Reading a nanobody interface against a PilZ domain, one mutation at a time

The target is a PilZ domain-containing protein from Acidobacteriota, a member of a family best known for binding the bacterial messenger cyclic di-GMP. The binder is a nanobody of 115 residues. All structures and outcomes here are computed, not measured, so experiments could tell a different story.

Target sequence: MEQRAQRRTKAMIPVRLSGTDARGEIFEETLEAQDVSRRGLSVLTRRDLAVSSTISIVIPGRGRFQPGQGPSDFLVDATVVRVEKSGDLNRIALRFVGATLATYSAETV

Starting design: EVQLVESGGGLVQTGDSLRLSCAASGSDSIISIMAWFRQAPGKQRELVARVGFYGSTDYADFAKVRFTISRDTAKQTVYLQMSSLRPEDTAVYYCAVLADGIAYWGQGTQVTVSS

A model of the two together, with the target as the first chain:
Amino acid sequence: MEQRAQRRTKAMIPVRLSGTDARGEIFEETLEAQDVSRRGLSVLTRRDLAVSSTISIVIPGRGRFQPGQGPSDFLVDATVVRVEKSGDLNRIALRFVGATLATYSAETV
Amino acid sequence: EVQLVESGGGLVQTGDSLRLSCAASGSDSIISIMAWFRQAPGKQRELVARVGFYGSTDYADFAKVRFTISRDTAKQTVYLQMSSLRPEDTAVYYCAVLADGIAYWGQGTQVTVSS
Repeated sequence: MEQRAQRRTKAMIPVRLSGTDARGEIFEETLEAQDVSRRGLSVLTRRDLAVSSTISIVIPGRGRFQPGQGPSDFLVDATVVRVEKSGDLNRIALRFVGATLATYSAETV
Repeated sequence: EVQLVESGGGLVQTGDSLRLSCAASGSDSIISIMAWFRQAPGKQRELVARVGFYGSTDYADFAKVRFTISRDTAKQTVYLQMSSLRPEDTAVYYCAVLADGIAYWGQGTQVTVSS
């Protein structure tokens, strides 16, 4: 019997990505963000995405907090800034355009 | 269900401009991507341009200089401004939107560019 240590991944945040892939196909996927910062995130996907292409992102519950309604979703456009092959998957680095993910900092103040 | 109403196609001469419009209605779903595709006779449908939530755009190589996509979120309408039209731009142009994981397509508008 293999005993696996239970580990929490640092960035267990579901994100919904929408766009057109390198073949021009419209897609939407829900993926787990690997890393998240104020200005971007990364994901793993089988899709081929082109550097400089635009991806629309929804991060559930990470938008502005509104009294009586709780946090909204974070909606943002992003640019593919890096694609790294990793076996059968692509690690895609995305930079947000025009918005930053600042909700956690604002809550602690 | 999202309904798409396309307009603005027609017959024009080489060098002319056209503006295509596509209005989305019928659902309060978030529309994440609005796009224009085209299909010339005997060819596969191809992306022309797309626009995201806040106006970030992406264009096919043939469209980068001559075409401009834009989005009016208040009207849920996407536009394609086409300039310096050429006979090879002759195609049926389709509006497409992505809402709640579902792709919706318009019926298409014919653009014909004569020499």

Residues are counted sequentially along each chain, so the nanobody numbers are not a standard antibody scheme.

The starting design sits mostly on the target's strands, using all three CDR loops and some framework. In CDR1, I30 rests on target L75, S32 hydrogen-bonds to S18 and, through its backbone, to S56, and I33 lies against S18 and G19. In CDR2, R50 reaches T20 and T54, F53 and Y54 cover L75 and V76, the backbones of F53, Y54 and S56 bond to D77, and D58 holds the backbone of T54. In CDR3, L98 touches S18 and I26, while the backbone of G101 bonds to E28. Framework residues F37 and W105 meet I26, and L47 meets T20.

Each candidate below changes the incumbent, meaning the best design so far. The starting design is the first incumbent.

1. Problem: The mutation is F53V, in CDR2. F53 lies across target residues S56, V58, L75 and V76, and its backbone hydrogen-bonds to D77. Can a smaller, non-aromatic side chain do this job? Solution: The candidate is predicted to bind worse, so the incumbent stays. The model gives no reliable pose, so the new contacts cannot be read. One possible reason is that valine, being smaller, covers less of this greasy patch in the present background.

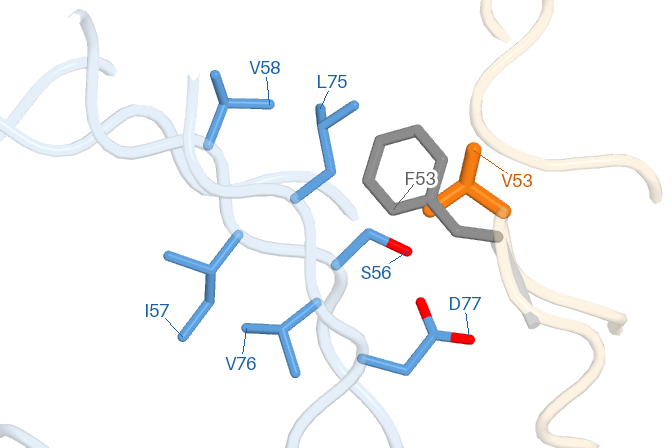
Close-up of F53V, with the old side chain in gray, the new one in orange and target residues S56, I57, V58, L75, V76 and D77 in blue. Throughout, dashed lines are the polar contacts of just the one model drawn; a bond that most other predictions lack is treated as absent in the text.

2. Problem: The mutation is S32T, in CDR1. S32 hydrogen-bonds to target S18, and its backbone bonds to S56. Threonine keeps the hydroxyl and adds a methyl group. Does the extra carbon matter? Solution: This one underperforms in silico, and the starting design remains the incumbent. Again there is no trustworthy pose, so the contacts do not explain the result.

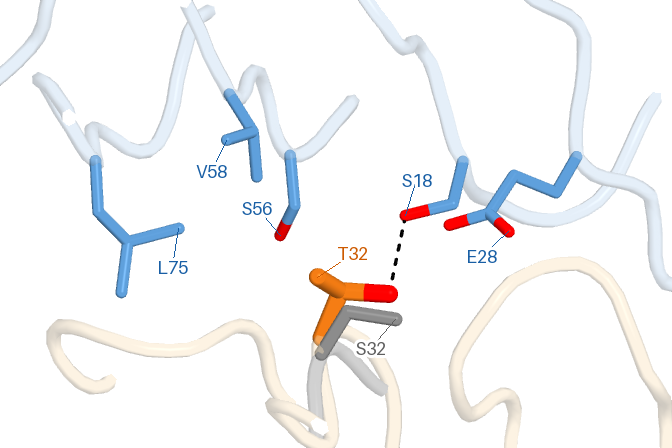
Close-up of S32T beside target residues S18, E28, S56, V58 and L75.

3. Problem: Three mutations arrive together: I33V in CDR1, Y54A in CDR2 and L98A in CDR3. I33 lies against target S18 and G19, Y54 covers L75 and V76 with a backbone bond to D77, and L98 touches S18 and I26. What follows when all three side chains shrink? Solution: The candidate is predicted to bind more tightly and becomes the incumbent. V33 now reaches I26 as well as S18 and G19. A54 keeps the backbone bond to D77 and rests on that residue, while A98 settles against I26, F27 and E28. Nearby, A96 gains I26, but S32 loses its bond to S18. Smaller side chains may let the loops sit closer, though the trio's shares cannot be separated.

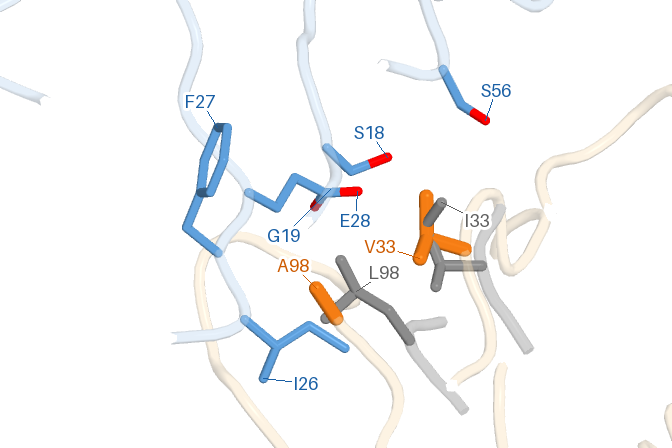
Close-up of I33V and L98A near target residues S18, G19, I26, F27, E28 and S56.

4. Problem: The mutation is S32T, now in the background of V33, A54 and A98. In this incumbent, S32 touches the target only through a backbone hydrogen bond to S56. How does threonine fare here? Solution: The modelled interaction gets stronger, and T32 is carried forward. T32 hydrogen-bonds to S18, replacing the backbone bond to S56, and S56 of the binder now rests on target T54. R50 gives up a bond to the backbone of T20. The likely gain is the hydroxyl's polar partner in S18, and the contrast with the earlier S32T shows that the effect depends on the surrounding residues.

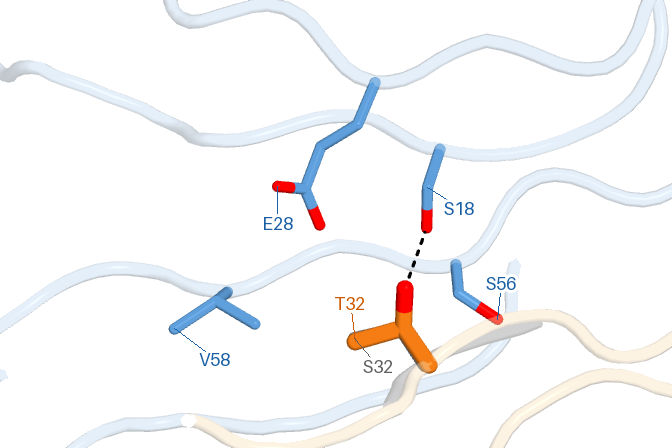
Close-up of S32T beside target residues S18, E28, S56 and V58.

5. Problem: The mutation is A35Q, at the end of CDR1. A35 makes only slight contact with target I26. Would a longer, polar side chain find something to hold? Solution: It is expected to hurt, and by a large margin; the incumbent stands. Q35 does find a hydrogen bond to T20, but V33 loses I26, while L47 and R50 both lose their packing against T20. The inference is that glutamine's bulk disturbs neighbours whose combined contacts are worth more than one new bond.

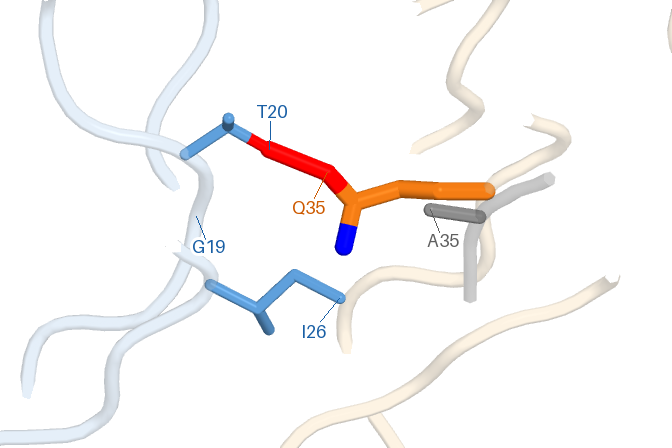
Close-up of A35Q near target residues G19, T20 and I26.

6. Problem: The mutation is D58S, in CDR2. D58 hydrogen-bonds to both the backbone and the side chain of target T54. Can serine, also polar but shorter and uncharged, replace it? Solution: The candidate is predicted to bind more weakly, leaving the incumbent in place. S58 makes no lasting contact with the target. Its shorter side chain probably falls short of T54.

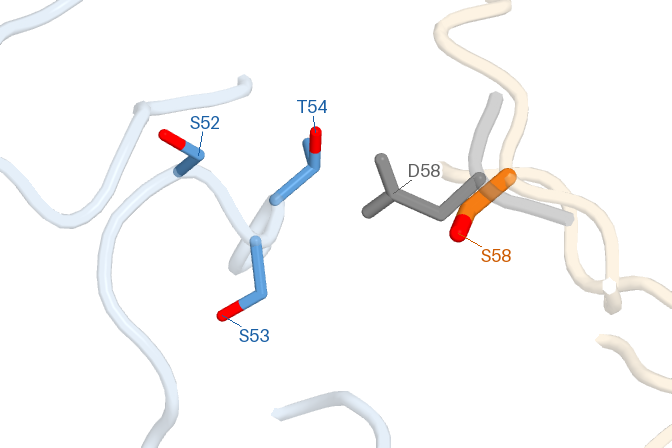
Close-up of D58S beside target residues S52, S53 and T54.

7. Problem: Two mutations are paired: G52A in CDR2 and A99E in CDR3. G52 lies near target S56 and D77 with little real contact, and A99 only grazes E28. Can these quiet positions be put to work? Solution: The pair underperforms in silico and is not kept. A52 now rests on D77, and R50 gains a bond to the backbone of T20, but V33 loses I26. E99 still only grazes E28, and two negative charges side by side may be unfavourable. Which mutation does the harm is not resolved.

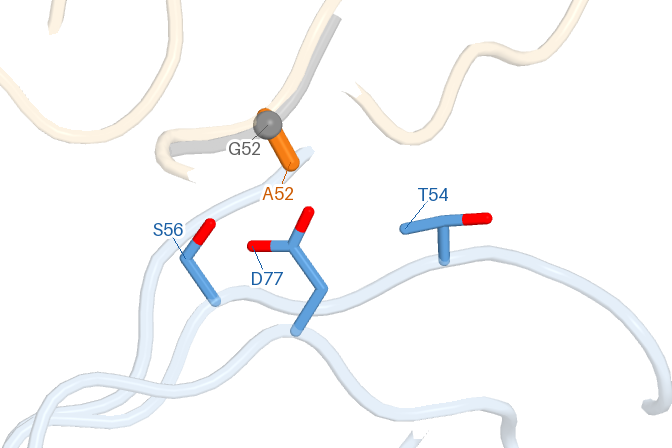
Close-up of G52A beside target residues T54, S56 and D77.

8. Problem: G52 and A99 change again, this time as G52Y plus A99G. Their contacts in the incumbent are as slight as before: G52 near target S56 and D77, A99 near E28. Does a large aromatic ring in CDR2 anchor the loop? Solution: The candidate is predicted to bind far worse, and the incumbent is unchanged. No dependable pose emerges, so no contacts can be compared. Tyrosine may simply be too bulky for a place occupied by glycine, but A99G changes at the same time.

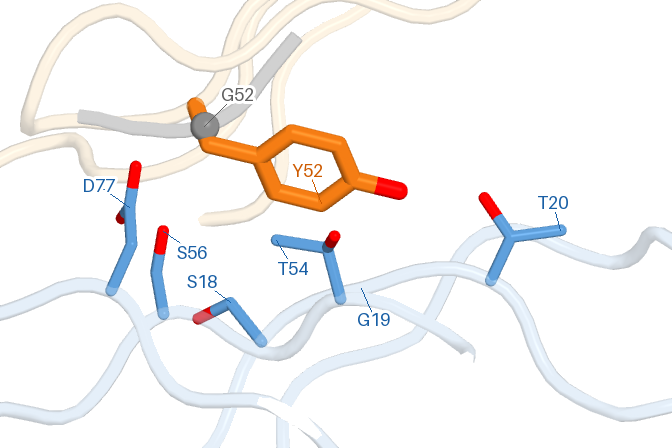
Close-up of G52Y near target residues S18, G19, T20, T54, S56 and D77.

9. Problem: The mutation is V97M, in CDR3. V97 brushes target I26 and little else. Does a longer, flexible hydrophobic side chain improve the fit? Solution: It is expected to hurt, so V97 stays. M97 touches I26 as lightly as valine did. T32 gains a hydrogen bond to E28 and R50 one to the backbone of T20, while framework F37 loses I26. That mixed exchange does not clearly explain the result.

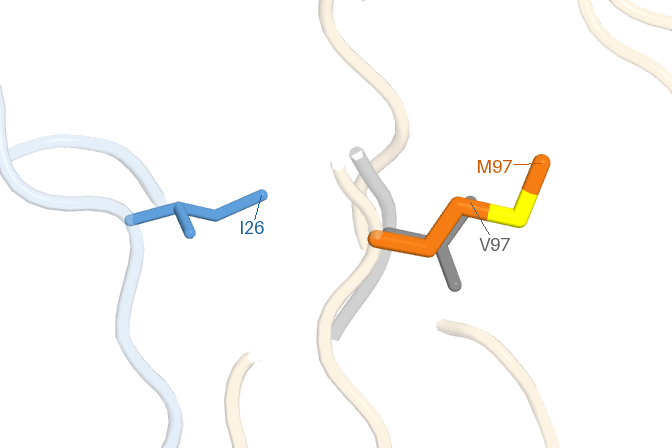
Close-up of V97M beside target residue I26.

10. Problem: The mutations are T32R plus F53Y. T32 hydrogen-bonds to target S18; F53 rests on L75, with backbone bonds to S56 and D77. What do a positive charge in CDR1 and an added hydroxyl in CDR2 bring? Solution: The prediction hardly moves, and the incumbent is retained. R32 lies against V58 but sits close to R16, another positive charge. Y53 repeats the contacts of F53. Elsewhere, R45 pairs with E25 and bonds to the backbone of G24, while I30 loses L75 and F37 trades I26 for T20. Repulsion between the two arginines may offset some of the gains.

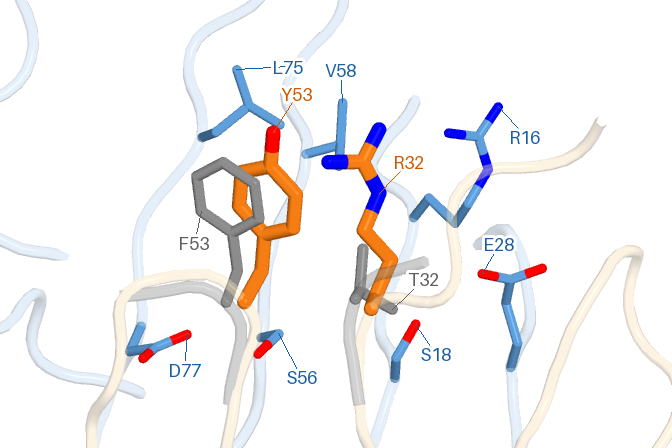
Close-up of T32R and F53Y near target residues R16, S18, E28, S56, V58, L75 and D77.

11. Problem: The mutation is F53V, tried now with T32, V33, A54 and A98 in place. F53 rests on target L75, and its backbone bonds to S56 and D77. Is valine a fair exchange in this setting? Solution: The candidate outperforms the incumbent in silico and replaces it. V53 keeps both backbone bonds and lies against S56, L75 and V76. A54 also meets V76, and T32 gains a bond to E28, though D58 loses its bond to the backbone of T54. Valine's compact hydrophobic side chain seems to suit L75 and V76 once its neighbours have changed; the same mutation lost in the starting design.

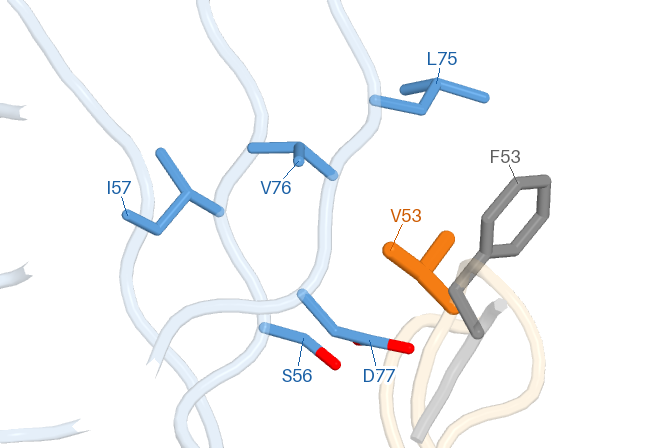
Close-up of F53V near target residues S56, I57, L75, V76 and D77.

12. Problem: Three mutations make the surface more polar: V53D, A54S and A98N. V53 rests on target S56, L75 and V76 and A54 on V76 and D77, both with backbone bonds to D77, and V53 with another to S56. A98 meets I26. Can polar groups serve here? Solution: The candidate is predicted to bind far worse, and the incumbent holds. The model settles on no reliable pose. A charged aspartate is a poor match for L75 and V76, which may contribute, but the three effects cannot be divided.

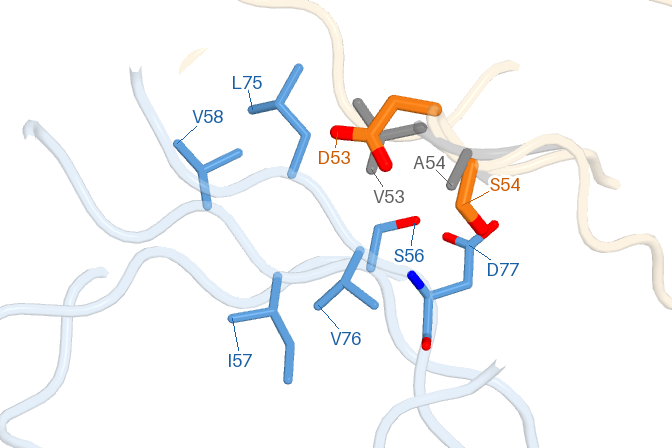
V53D and A54S laid onto the earlier design's pose, with target residues S56, I57, V58, L75, V76 and D77.

13. Problem: CDR3 takes three larger residues: A98Y, A99F and G101N. A98 rests on target I26, A99 grazes E28, and the backbone of G101 bonds to E28. Does more bulk mean more grip? Solution: The modelled interaction gets much weaker, and the incumbent remains. Y98 does spread over I26, F27 and E28, and N101 keeps the backbone bond. Yet F99 only grazes R16 and E28, while V33 loses G19, L47 loses T20 and A96 loses I26. The added bulk probably crowds the loop and costs contacts around it.

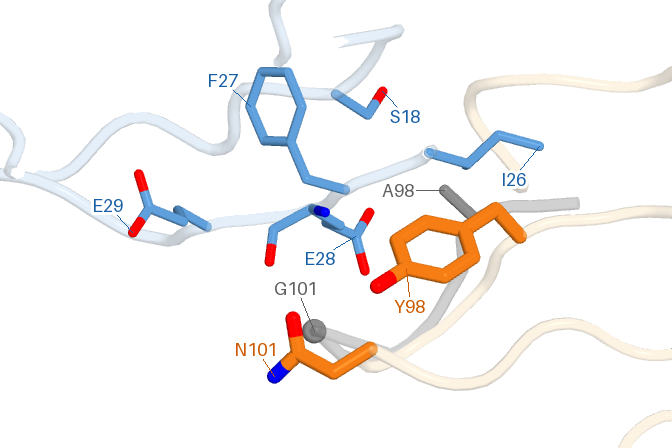
Close-up of A98Y and G101N beside target residues S18, I26, F27, E28 and E29.

14. Problem: The mutations are V53A, A98S and A103V. V53 covers target S56, L75 and V76 besides its backbone bonds to S56 and D77, A98 meets I26, and A103 makes slight contact with I26. Where does this mixture lead? Solution: It is predicted to bind worse than the incumbent, which stays. A53 keeps the backbone bonds but loses the side-chain packing. S98 moves from I26 to E28, whereas V103 gains I26 and F27. Alanine's smaller hydrophobic surface at 53 is a plausible cost, though not an isolated one.

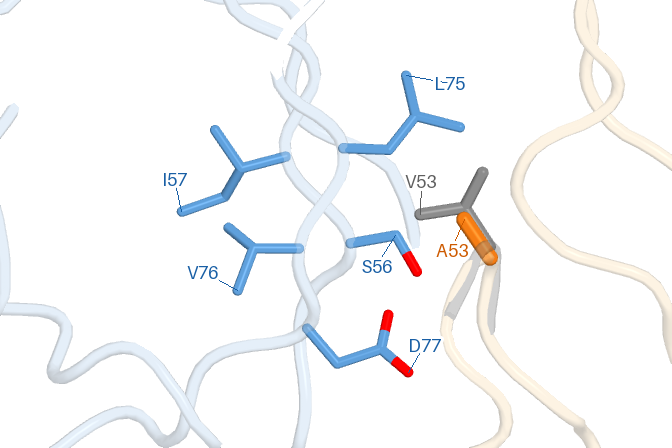
Close-up of V53A near target residues S56, I57, L75, V76 and D77.

15. Problem: Two CDR2 mutations are joined: R50E plus S56A. R50 rests on target T20 and hydrogen-bonds to its side chain and to the backbone of T54. S56 bonds to D77 through both backbone and side chain. What does reversing one charge and removing one hydroxyl do? Solution: Very little, according to the prediction, and the incumbent is kept. E50 bonds to the side chain and backbone of T20 but gives up T54. A56 retains the backbone bond and its packing against D77. Since T20 and T54 are uncharged, the sign of the charge at 50 may matter little.

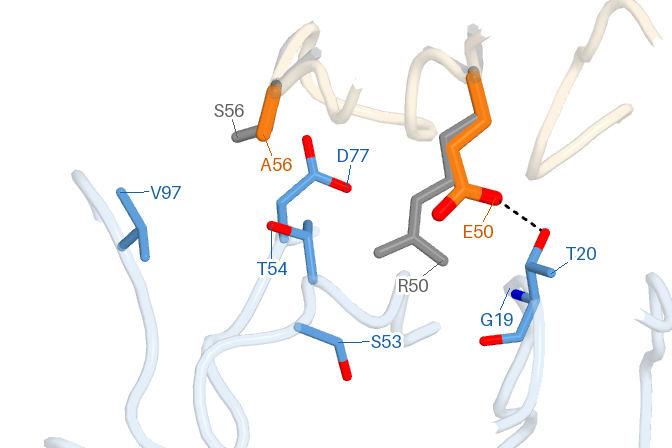
Close-up of R50E and S56A with target residues G19, T20, S53, T54, D77 and V97.

16. Problem: The mutations are T32L plus A98I. T32 hydrogen-bonds to target S18 and E28, and A98 rests on I26. Would greasier side chains in CDR1 and CDR3 strengthen the contact? Solution: The pair is expected to hurt, so both residues revert. L32 lies against R16, S18, S56 and V58, and I98 covers I26, F27 and E28. Meanwhile F37 and A96 lose I26, and the backbone of D100 loses E28. Leucine cannot make the hydrogen bonds of threonine, a likely part of the cost.

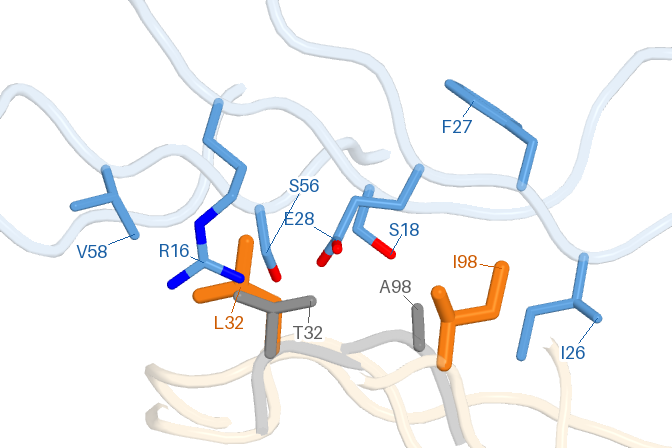
Close-up of T32L and A98I near target residues R16, S18, I26, F27, E28, S56 and V58.

17. Problem: The mutations are I30E in CDR1 and G52H in CDR2. I30 now meets the target through a backbone hydrogen bond to R16, and G52 lies near S56 and D77 with little contact. Do new polar groups help? Solution: The candidate underperforms in silico, and the incumbent is untouched. E30 keeps only the backbone bond to R16. H52 rests on T54 and D77 and bonds to S56, while L47 loses T20. The contacts look richer on balance, so they do not explain the loss.

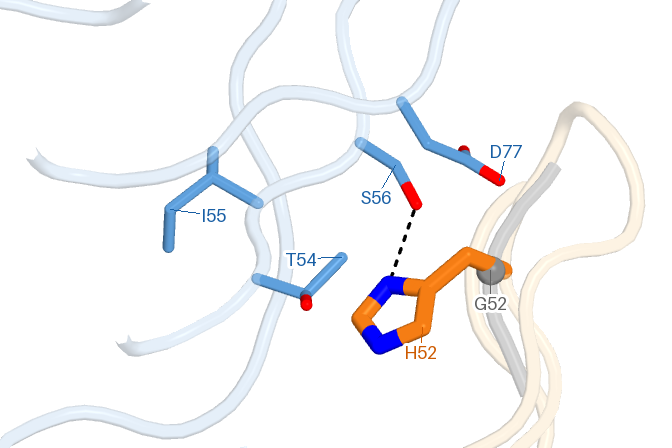
Close-up of G52H beside target residues T54, I55, S56 and D77.

18. Problem: Three mutations enlarge side chains: V33L, R50W and D58E. V33 rests on target S18, G19 and I26; R50 holds T20 and the backbone of T54; D58 bonds to the side chain of T54. Is there room for more? Solution: The prediction stays about level, and the incumbent is not replaced. L33 repeats valine's contacts. W50 spreads over G19, T54, I55 and S56 and bonds to T20, and E58 bonds to T54 and its backbone. Against that, L47 loses T20, V53 loses its packing on S56 and A96 loses I26. Gains and losses appear to cancel.

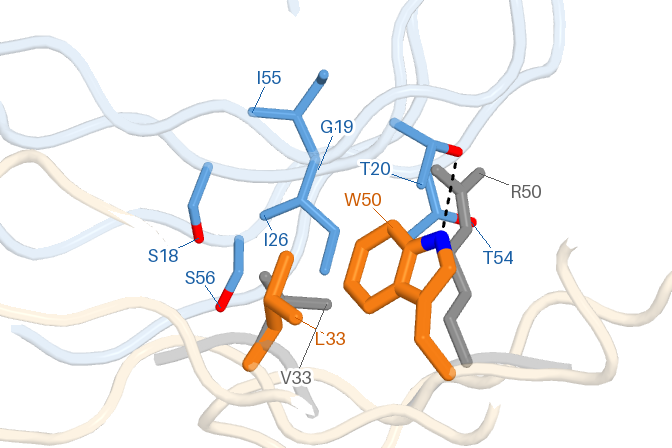
Close-up of V33L and R50W near target residues S18, G19, T20, I26, T54, I55 and S56.

19. Problem: Two CDR3 mutations come together: G101L plus A103V. G101 offers only a backbone bond to target E28, and A103 makes slight contact with I26. Can hydrophobic side chains fill these places? Solution: The candidate is predicted to bind better and becomes the incumbent. L101 lies against R16, E28 and E29 and keeps the backbone bond. V103 meets I26 and F27, while A98 shifts from I26 to E28. The added hydrophobic surface is a reasonable explanation, especially for V103 beside I26 and F27, but the pair shares the credit.

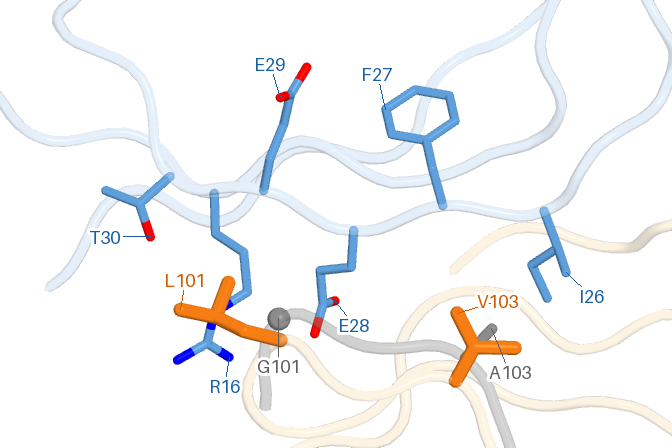
Close-up of G101L and A103V with target residues R16, I26, F27, E28, E29 and T30.

This last incumbent is the best design overall, carrying S32T, I33V, F53V, Y54A, L98A, G101L and A103V. It is predicted to bind far better than the starting design, with a confidently modelled interface.

Final design: EVQLVESGGGLVQTGDSLRLSCAASGSDSIITVMAWFRQAPGKQRELVARVGVAGSTDYADFAKVRFTISRDTAKQTVYLQMSSLRPEDTAVYYCAVAADLIVYWGQGTQVTVSS

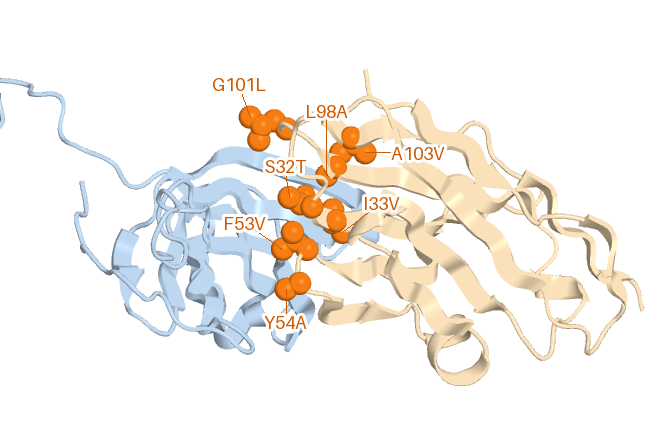
The whole final complex, with the target in pale blue, the binder in pale orange and the side chains that differ from the start as orange spheres.

What this target wants from a binder

The predictions favor a compact, mostly hydrophobic surface with a few well-placed polar groups. In CDR1, position 32 suits threonine, which can bond to target S18 and E28, although this mutation helps only after other changes. Position 33 suits a mid-sized aliphatic residue near I26, and position 35 should stay small: glutamine there, tested alone, does great harm.

In CDR2, valine at 53 fits L75 and V76 once its neighbours are right, while the backbones of residues 53 to 56 hold D77. Position 58 wants an acid that reaches T54; serine alone loses, and glutamate appears in a candidate that holds level. Position 50 seems tolerant, since arginine, glutamate and tryptophan all occur in designs of similar predicted strength. Glycine at 52 is the safest choice, as every replacement belongs to a losing pair.

In CDR3, keep valine at 97 and small alanines at 98 and 99; the larger or more polar choices tried at 98 and 99 all sit in losing combinations. Leucine at 101 and valine at 103 help as a pair, near E28 and I26. Valine at 103 also appears in a losing trio, so it is no guarantee by itself. Framework residues F37, L47 and W105 support I26 and T20 but are never mutated, so their importance is inferred from contacts alone.

Avoid bulk that displaces neighbours, polar groups facing L75 and V76, and positive charge beside R16, which brings no gain here. Above all, retest promising mutations as the background changes: S32T and F53V both lose at first and win later.